# Substitutions in a minibinder against a Eubacteriales NTPase

The target is an NTPase from Eubacteriales.

Target sequence: MKHLFLTGEKQVGKSTLLRRLLGELGLAPAGFETRLWMQDGMRHGFFFHSFLPVDPYYNDCPCTLRVAPQQTVAVLPVFEQIGVRCLRAAQESDRSVILLDELGKLERDAFGFQREVLACLDGCRPVLGVLQKGDYPLSAAIRAREDVLLLTVTPENRDMLFSQALEALKAALIKAQ

Starting minibinder: MPSEIIRAIFQELAKIFQKFADKEDDPEIREILARMIEAAKGMKFEELVDLLSELQKLKEERQ

The predicted pose of the binder on its target:
Amino acid sequence: MKHLFLTGEKQVGKSTLLRRLLGELGLAPAGFETRLWMQDGMRHGFFFHSFLPVDPYYNDCPCTLRVAPQQTVAVLPVFEQIGVRCLRAAQESDRSVILLDELGKLERDAFGFQREVLACLDGCRPVLGVLQKGDYPLSAAIRAREDVLLLTVTPENRDMLFSQALEALKAALIKAQ
Amino acid sequence: MPSEIIRAIFQELAKIFQKFADKEDDPEIREILARMIEAAKGMKFEELVDLLSELQKLKEERQ
């Protein structure tokens, strides 16, 4: 096992668990996280935040937009331009881990971004990721890999999964040396 | 070269809003979307945020 992905229901603590793992090992990741975009109590979508600076918008580009209560769309150039640069920088960096938080179905038409995600998985560095539930091409590709440990997080198993995930990540870091 | 990526992002935002405007029958919502399209073409992000908040509020009231 080289890569660790978490899946599960919304707000079950997946990102918190990954941040706790990084904190326990003192690791600063490359890669990205999506950050909730709120204005006046209203959810507008998510910003794309790269851990390595890659562009004049630097970080926090709107990668998804909530245009109605049940209508969210992807801003594909953010994935294809900012996202691709982010992942290429991660692959070339001296960071020991790459964080991909969160991968989902909305970016399914961002083919360059998806290729760079798979390139990160083909590299020598452990990837830590959050994989949105559902059936979409990137999810299928990640789940088919023999070097990926995919853990489903629930409120009941969070503490047990932390210990399991920590052991797996330590082992992956040793193999990456 | 950084300005080209920012322009591409705003151009995509305008295209997204145009697609929604093309399908929208409510004239009040179409007017907000038209203003969002112009704000995106002008790269006026803070105006877009305000208009997006207005759009979401109006669509919730339609329910």
């Amino acid at each position: 096992m080289k890569h660790l992905f978490l899946t599960g229901e919304k707000q079950v603590g997946k990102s918190t668990l990954l941040r706790r793992l990084l904190g326990e090992l003192g690791l600063a990741p490359a890669g990205f996280e999506t950050r909730l975009w709120m204005q006046d109590g209203m959810r507008h979508g998510f910003f794309f935040h790269s851990f390595l600076p890659v562009d004049p918008y630097y970080n926090d580009c709107p990668c998804t937009l909530r245009v109605a209560p049940q209508q969210t769309v992807a801003v594909l150039p953010v994935f294809e331009q900012i996202g691709v640069r982010c992942l290429r920088a991660a692959q070339e960096s001296d960071r020991s881990v790459i964080l991909l938080d969160e991968l989902g179905k909305l970016e399914r038409d961002a083919f360059g971004f998806q290729r760079e995600v798979l390139a990160c998985l083909d590299g020598c560095r452990p990837v830590l990721g959050v994989l949105q539930k559902g059936d979409y091409p990137l999810s299928a590709a990640i789940r088919a890999r023999e070097d990926v440990l995919l853990l489903t997080v629930t409120p009941e198993n969070r503490d047990m999964l932390f210990s399991q995930a920590l052991e797996a990540l330590k082992a992956a870091l040793i193999k990456a040396q | 070269m950084p300005s080209e990526i920012i322009r591409a992002i705003f151009q995509e935002l305008a295209k997204i809003f145009q697609k929604f405007a093309d399908k929208e029958d409510d004239p009040e919502i179409r007017e907000i979307l038209a203003r969002m399209i112009e704000a995106a073409k002008g790269m006026k992000f803070e105006e877009l945020v305000d208009l997006l908040s207005e759009l979401q509020k109006l669509k919730e009231e339609r329910q």

All structures here were generated by a model, and all binding effects were predicted from them rather than measured.

## Phe45→Tyr/Gln56→Pro

In the binder's third helix, Phe45 lay against the target's Trp37 and Pro62, while Gln56 touched Met42 and hydrogen-bonded to Arg43, His44 and Arg66. The mutant underperformed the starting design in silico and could not be placed reliably on the target. Proline may have disrupted the helix, though the tyrosine could also have contributed.

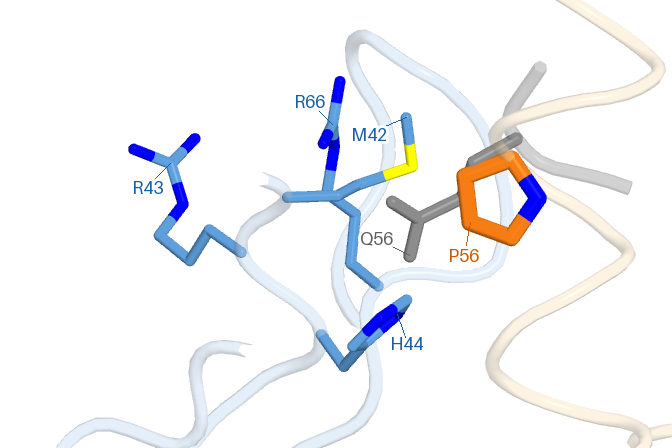
Gln56→Pro with target Met42, Arg43, His44 and Arg66; the old side chain is gray, the new one orange and the target's residues blue. These views use one predicted model apiece and draw its polar contacts as dashes; the discussion ignores those that don't recur across predictions.

## Phe10→Tyr

Phe10, in the binder's first helix, had no consistent contact with the target. Predicted binding hardly moved, and the starting design was retained. Tyrosine found no steady partner either.

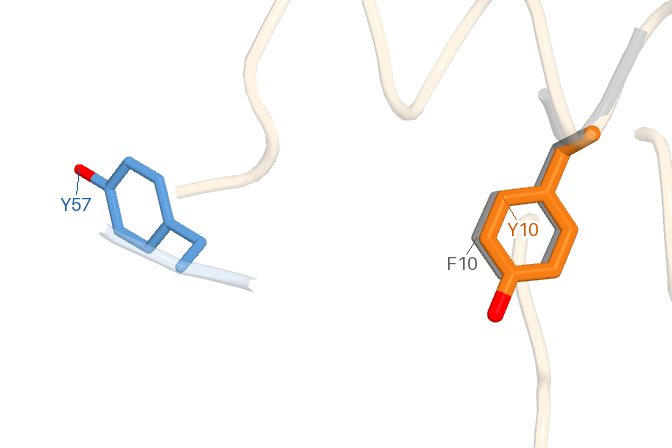
Phe10→Tyr with target Tyr57.

## Phe20→Gln

Further along that helix, Phe20 rested on the target's Val67, Gln71 and Val73. This substitution was predicted to strengthen binding and was carried forward. Glutamine kept only Val67, but binder Glu12 reached target Val75, and binder Lys59 hydrogen-bonded to the Val67 backbone. Removing the ring may have let the helices settle differently.

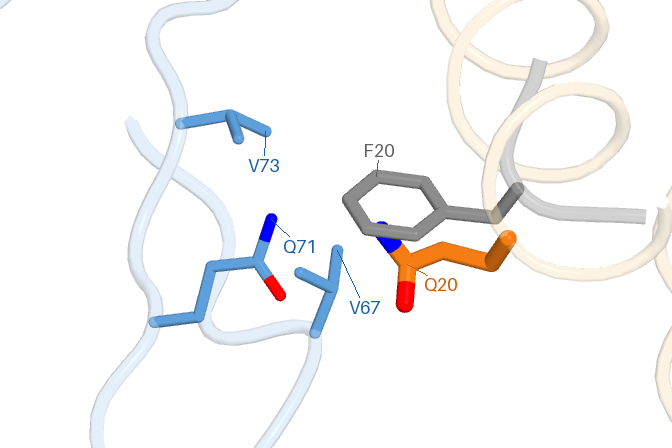
Phe20→Gln with target Val67, Gln71 and Val73.

## Leu52→Phe

Leu52, in the third helix, sat against the target's Trp37 and His44. The mutant outperformed the best design so far in silico and replaced it. Phenylalanine kept those partners and reached Leu65, suggesting that the larger hydrophobic side chain filled the space better. Binder Lys57 also gained a salt bridge to target Asp40, although Phe45 lost touch with Trp37.

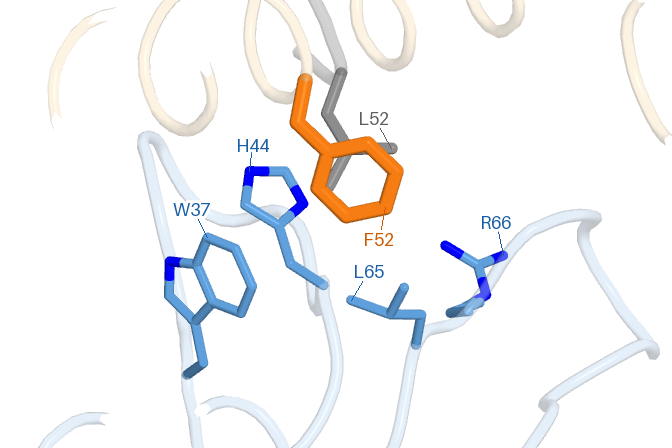
Leu52→Phe with target Trp37, His44, Leu65 and Arg66.

## Leu13→Met/Gln56→Ser

Leu13, in the first helix, contacted the target's Leu65 and Val75. Gln56 now touched Met42 and His44 and hydrogen-bonded to the Arg66 backbone. Together, the substitutions were predicted to strengthen binding greatly, and both were kept.

Met13 extended to target Pro62, Ser56 retained only Met42, and binder Phe45 regained Trp37. Methionine's flexible reach may have improved packing, or serine may have relieved crowding; their contributions could not be separated.

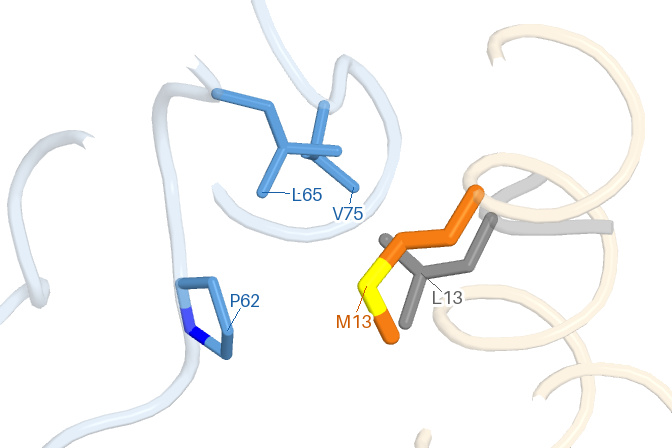
Leu13→Met with target Pro62, Leu65 and Val75.

## Phe52→His

Phe52 by now nestled among the target's Trp37, His44, Leu65 and Arg66. Histidine was expected to hurt binding and was not adopted. It hydrogen-bonded to His44 and the Arg66 backbone but lost Trp37 and Leu65. The polar bonds apparently did not make up for the lost hydrophobic packing.

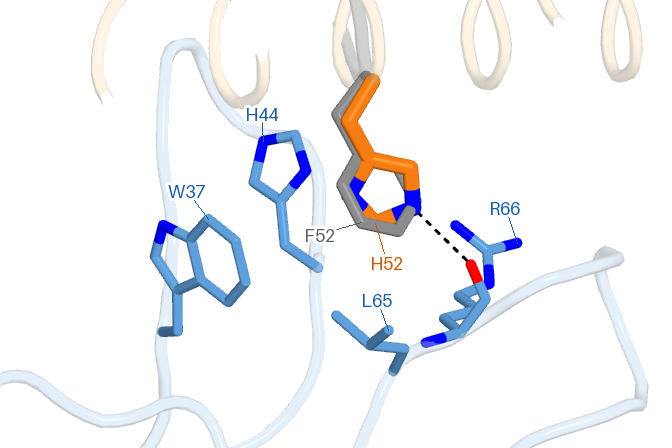
Phe52→His with target Trp37, His44, Leu65 and Arg66.

## Glu12→Ser/Val49→Ser

Glu12 lay against the target's Val75 and Pro77, and Val49, in the third helix, against Trp37 and Gln39. The pair was expected to help binding, and this mutant became the best design so far.

Ser12 kept Pro77. Ser49 hydrogen-bonded to Trp37 and Gln39 and, through its backbone, to His44. Nearby, binder Asp50 bonded to target Gln39, and Ser53 to Asp40 and the Gln39 backbone. A smaller residue at 49 may have let the helix approach this polar patch, though Ser12 could share the credit.

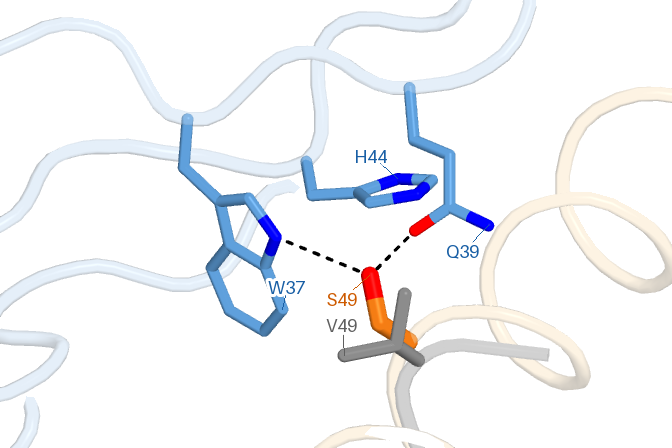
Val49→Ser with target Trp37, Gln39 and His44.

## Phe45→Met/Ser53→Thr

Phe45 touched the target's Trp37, Phe47 and Pro62, while Ser53 hydrogen-bonded to Gln39, Asp40 and His44. The mutant performed about equally in silico, so neither substitution was kept. Methionine preserved the ring's partners. Threonine bonded only to His44, but a salt bridge between binder Lys57 and target Asp40 returned, perhaps offsetting the loss.

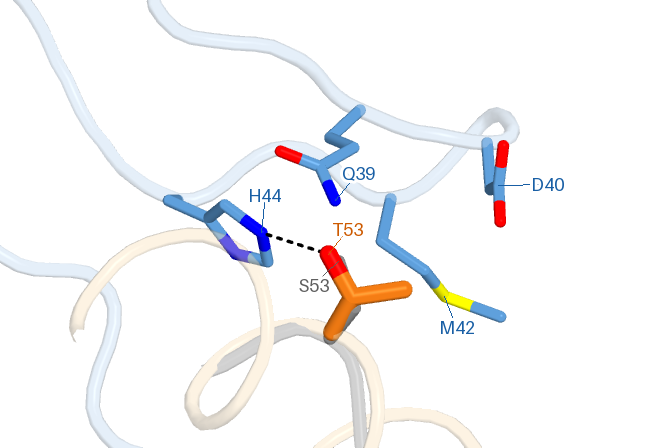
Ser53→Thr with target Gln39, Asp40, Met42 and His44.

## Met1→Ser/Ser49→Ala

The binder's terminal Met1 grazed target Tyr57, and Ser49 held its bonds to Trp37, Gln39 and His44. Predicted binding was essentially unchanged, and the best design so far stood. Ser1 made no lasting contact, and Ala49 only brushed the serine's former partners. Small size therefore seemed to matter more at 49 than hydrogen bonding.

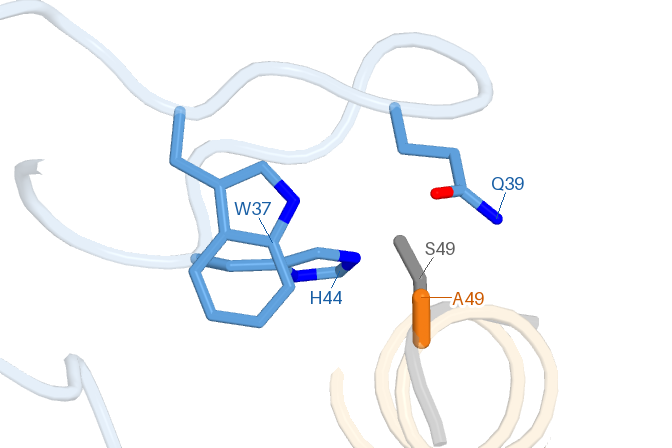
Ser49→Ala with target Trp37, Gln39 and His44.

## Ile9→Pro

Ile9, in the first helix, packed against the target's Cys61, Pro77 and Val78. Proline was predicted to weaken binding severely and was rejected. No dependable bound arrangement emerged. Lacking a backbone amide hydrogen, proline probably disturbed the helix while also removing hydrophobic bulk.

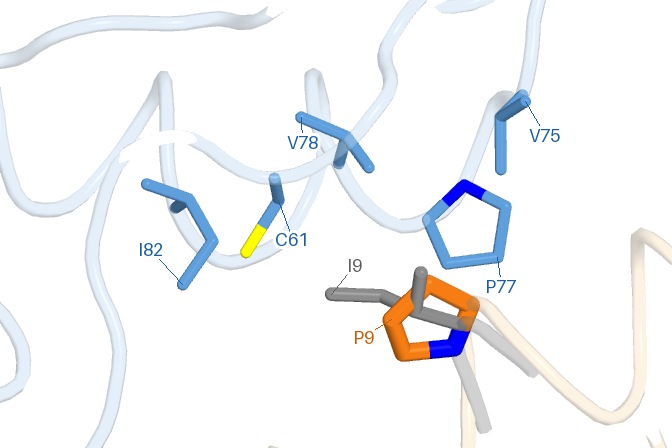
Ile9→Pro, laid onto the earlier design's pose, with target Cys61, Val75, Pro77, Val78 and Ile82.

## Gln20→Ser/Phe52→Gln

Gln20 touched target Val67, and Phe52 occupied its site beside Trp37 and Leu65. This mutant underperformed by a wide margin in silico and was dropped. Ser20 scarcely reached Val67. Gln52 bonded to the backbones of His44 and Arg66 but lost Trp37 and Leu65, and binder Ser53 lost its bonds to Gln39 and Asp40. As with histidine, lost packing at 52 was a likely cause, possibly compounded by Ser20.

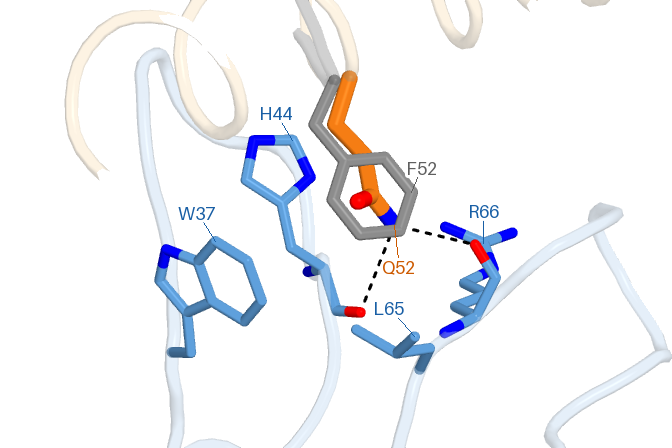
Phe52→Gln with target Trp37, His44, Leu65 and Arg66.

## Ile6→Trp/Ser49→Thr

Ile6, early in the first helix, leaned on target Tyr58, while Ser49 faced Trp37, Gln39 and His44. The combination was expected to hurt binding and was set aside. Trp6 contacted Tyr57 and Cys61 instead. Thr49 touched Trp37 without hydrogen bonding, and binder Ser53 again lost Gln39 and Asp40. Threonine, branched like the original valine, may have held the helix away, but the bulky tryptophan could also have been responsible.

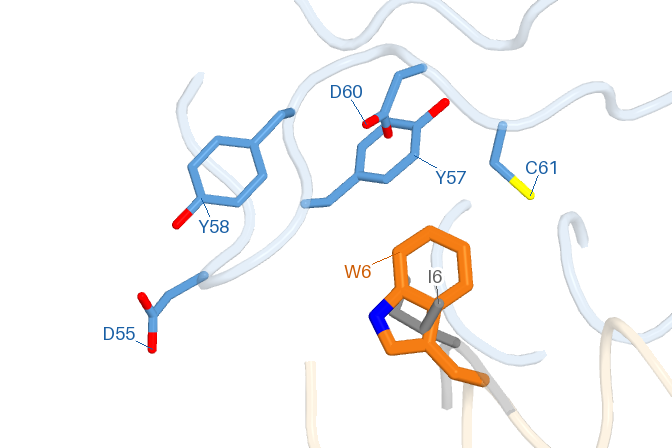
Ile6→Trp with target Asp55, Tyr57, Tyr58, Asp60 and Cys61.

## Ala8→Asp

Ala8, in the first helix, made only glancing contact with target Pro77. Aspartate left predicted binding much the same and was not kept. It merely skimmed Pro77 and Gln81, so its charge probably stayed exposed to solvent.

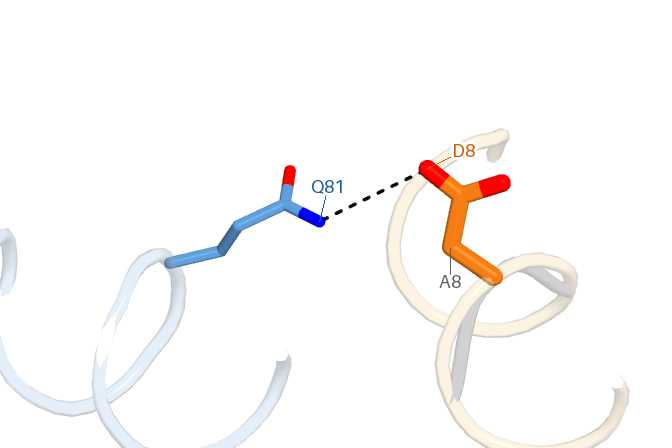
Ala8→Asp with target Gln81.

## Phe45→Tyr/Phe52→Lys

Both binder rings touched target Trp37, with Phe45 also meeting Phe47 and Pro62, and Phe52 meeting His44, Leu65 and Arg66. Their replacement was predicted to weaken binding sharply, and the mutant was discarded. Its position on the target was uncertain. Lysine plausibly put a charge into a hydrophobic site beside Arg66. Tyr45 had now appeared twice without a reliable pose, but never alone, so its role remained unclear.

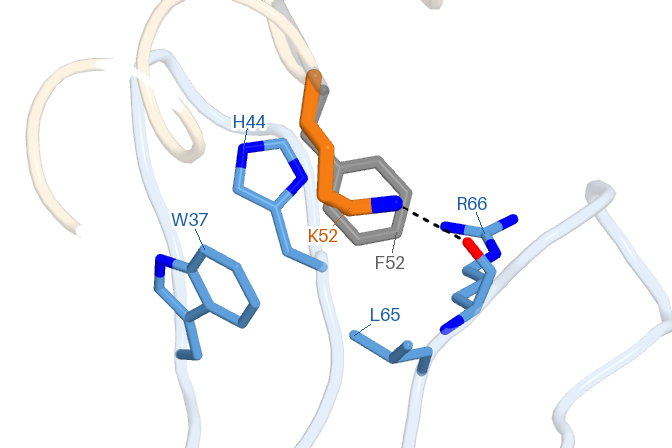
Phe52→Lys with target Trp37, His44, Leu65 and Arg66.

## Phe52→Tyr/Gln63→Pro

Phe52 packed into the same site, while the binder's terminal Gln63 brushed target Pro69. In silico, the mutant underperformed the best design so far, which stayed. Tyr52 kept Trp37, His44 and Leu65 and bonded to the Arg66 backbone, but binder Ser53 lost its bond to Asp40. Pro63 had no steady contact. The added hydroxyl may have shifted the helix, although the contacts gave no clear explanation.

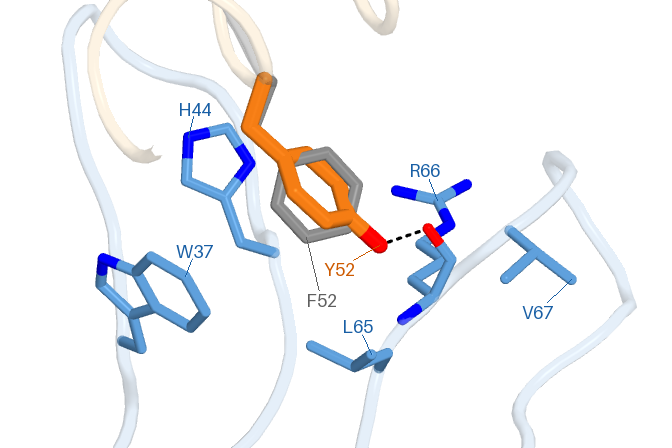
Phe52→Tyr with target Trp37, His44, Leu65, Arg66 and Val67.

## Phe52→Thr

Here the ring spanning the target's Trp37, His44, Leu65 and Arg66 gave way to a short, branched side chain. The substitution was expected to hurt binding and was not retained. Threonine reached only His44, and binder Ser53 lost its bonds to Gln39 and Asp40. It was probably too small and polar to fill the site.

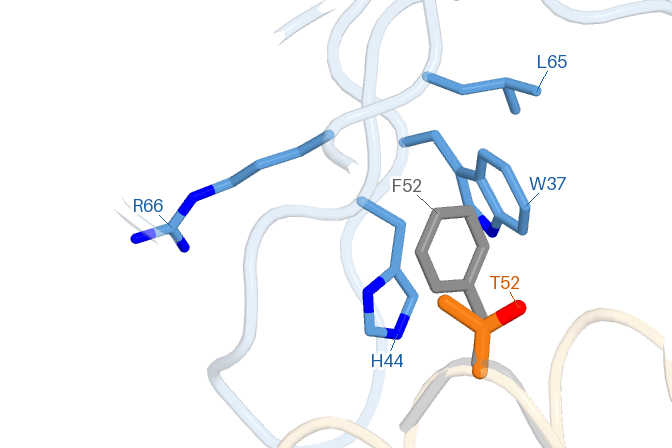
Phe52→Thr with target Trp37, His44, Leu65 and Arg66.

## Ile16→Lys/Lys23→Pro

In the first helix, Ile16 covered the target's Leu65, Val73 and Val75, while Lys23 lightly touched Gln71. A large weakening of binding was predicted, and neither substitution was adopted. The model found no convincing complex. A charge against hydrophobic residues, a proline within the helix, or both could have been the cause.

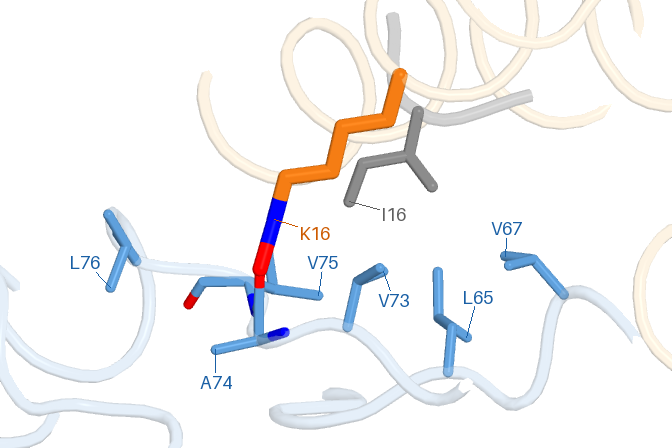
Ile16→Lys with target Leu65, Val67, Val73, Ala74, Val75 and Leu76.

## The best design and what the target favors

The best design overall carried Glu12→Ser/Leu13→Met/Phe20→Gln/Val49→Ser/Leu52→Phe/Gln56→Ser. It far outperformed the starting design in silico, and its interface was modelled with confidence.

Final sequence: MPSEIIRAIFQSMAKIFQKQADKEDDPEIREILARMIEAAKGMKFEELSDLFSELSKLKEERQ

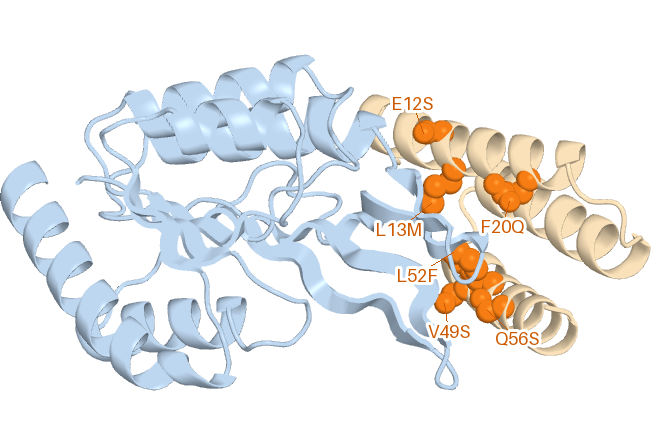
The whole final complex, with the target pale blue, the binder pale orange and side chains that differ from the start as orange spheres.

The predictions favor a hydrophobic face on the binder's first helix, with Ile9 against target Cys61, Pro77 and Val78, and Met13, Ile16 and Phe17 gathered around target Leu65. At position 20, they prefer glutamine to a bulky ring.

On the third helix, they favor phenylalanine at 52, between target Trp37, His44 and Leu65; every alternative tried there, alone or paired, did less well. Phenylalanine or methionine appears to suit 45. Small residues seem best at 49, beside the bonds that binder Asp50 and Ser53 make to the target's Gln39 and Asp40. Serines at 12 and 56 belong to the favored design, though neither was tested alone. Positions 1, 8 and 10 look tolerant.

The predictions argue against proline within the contacting helices, charge at 16 or 52, and trading hydrophobic packing at 52 for hydrogen bonds. Tyrosine at 45, tryptophan at 6 and threonine at 49 remain suspect, but each was tried only alongside another substitution.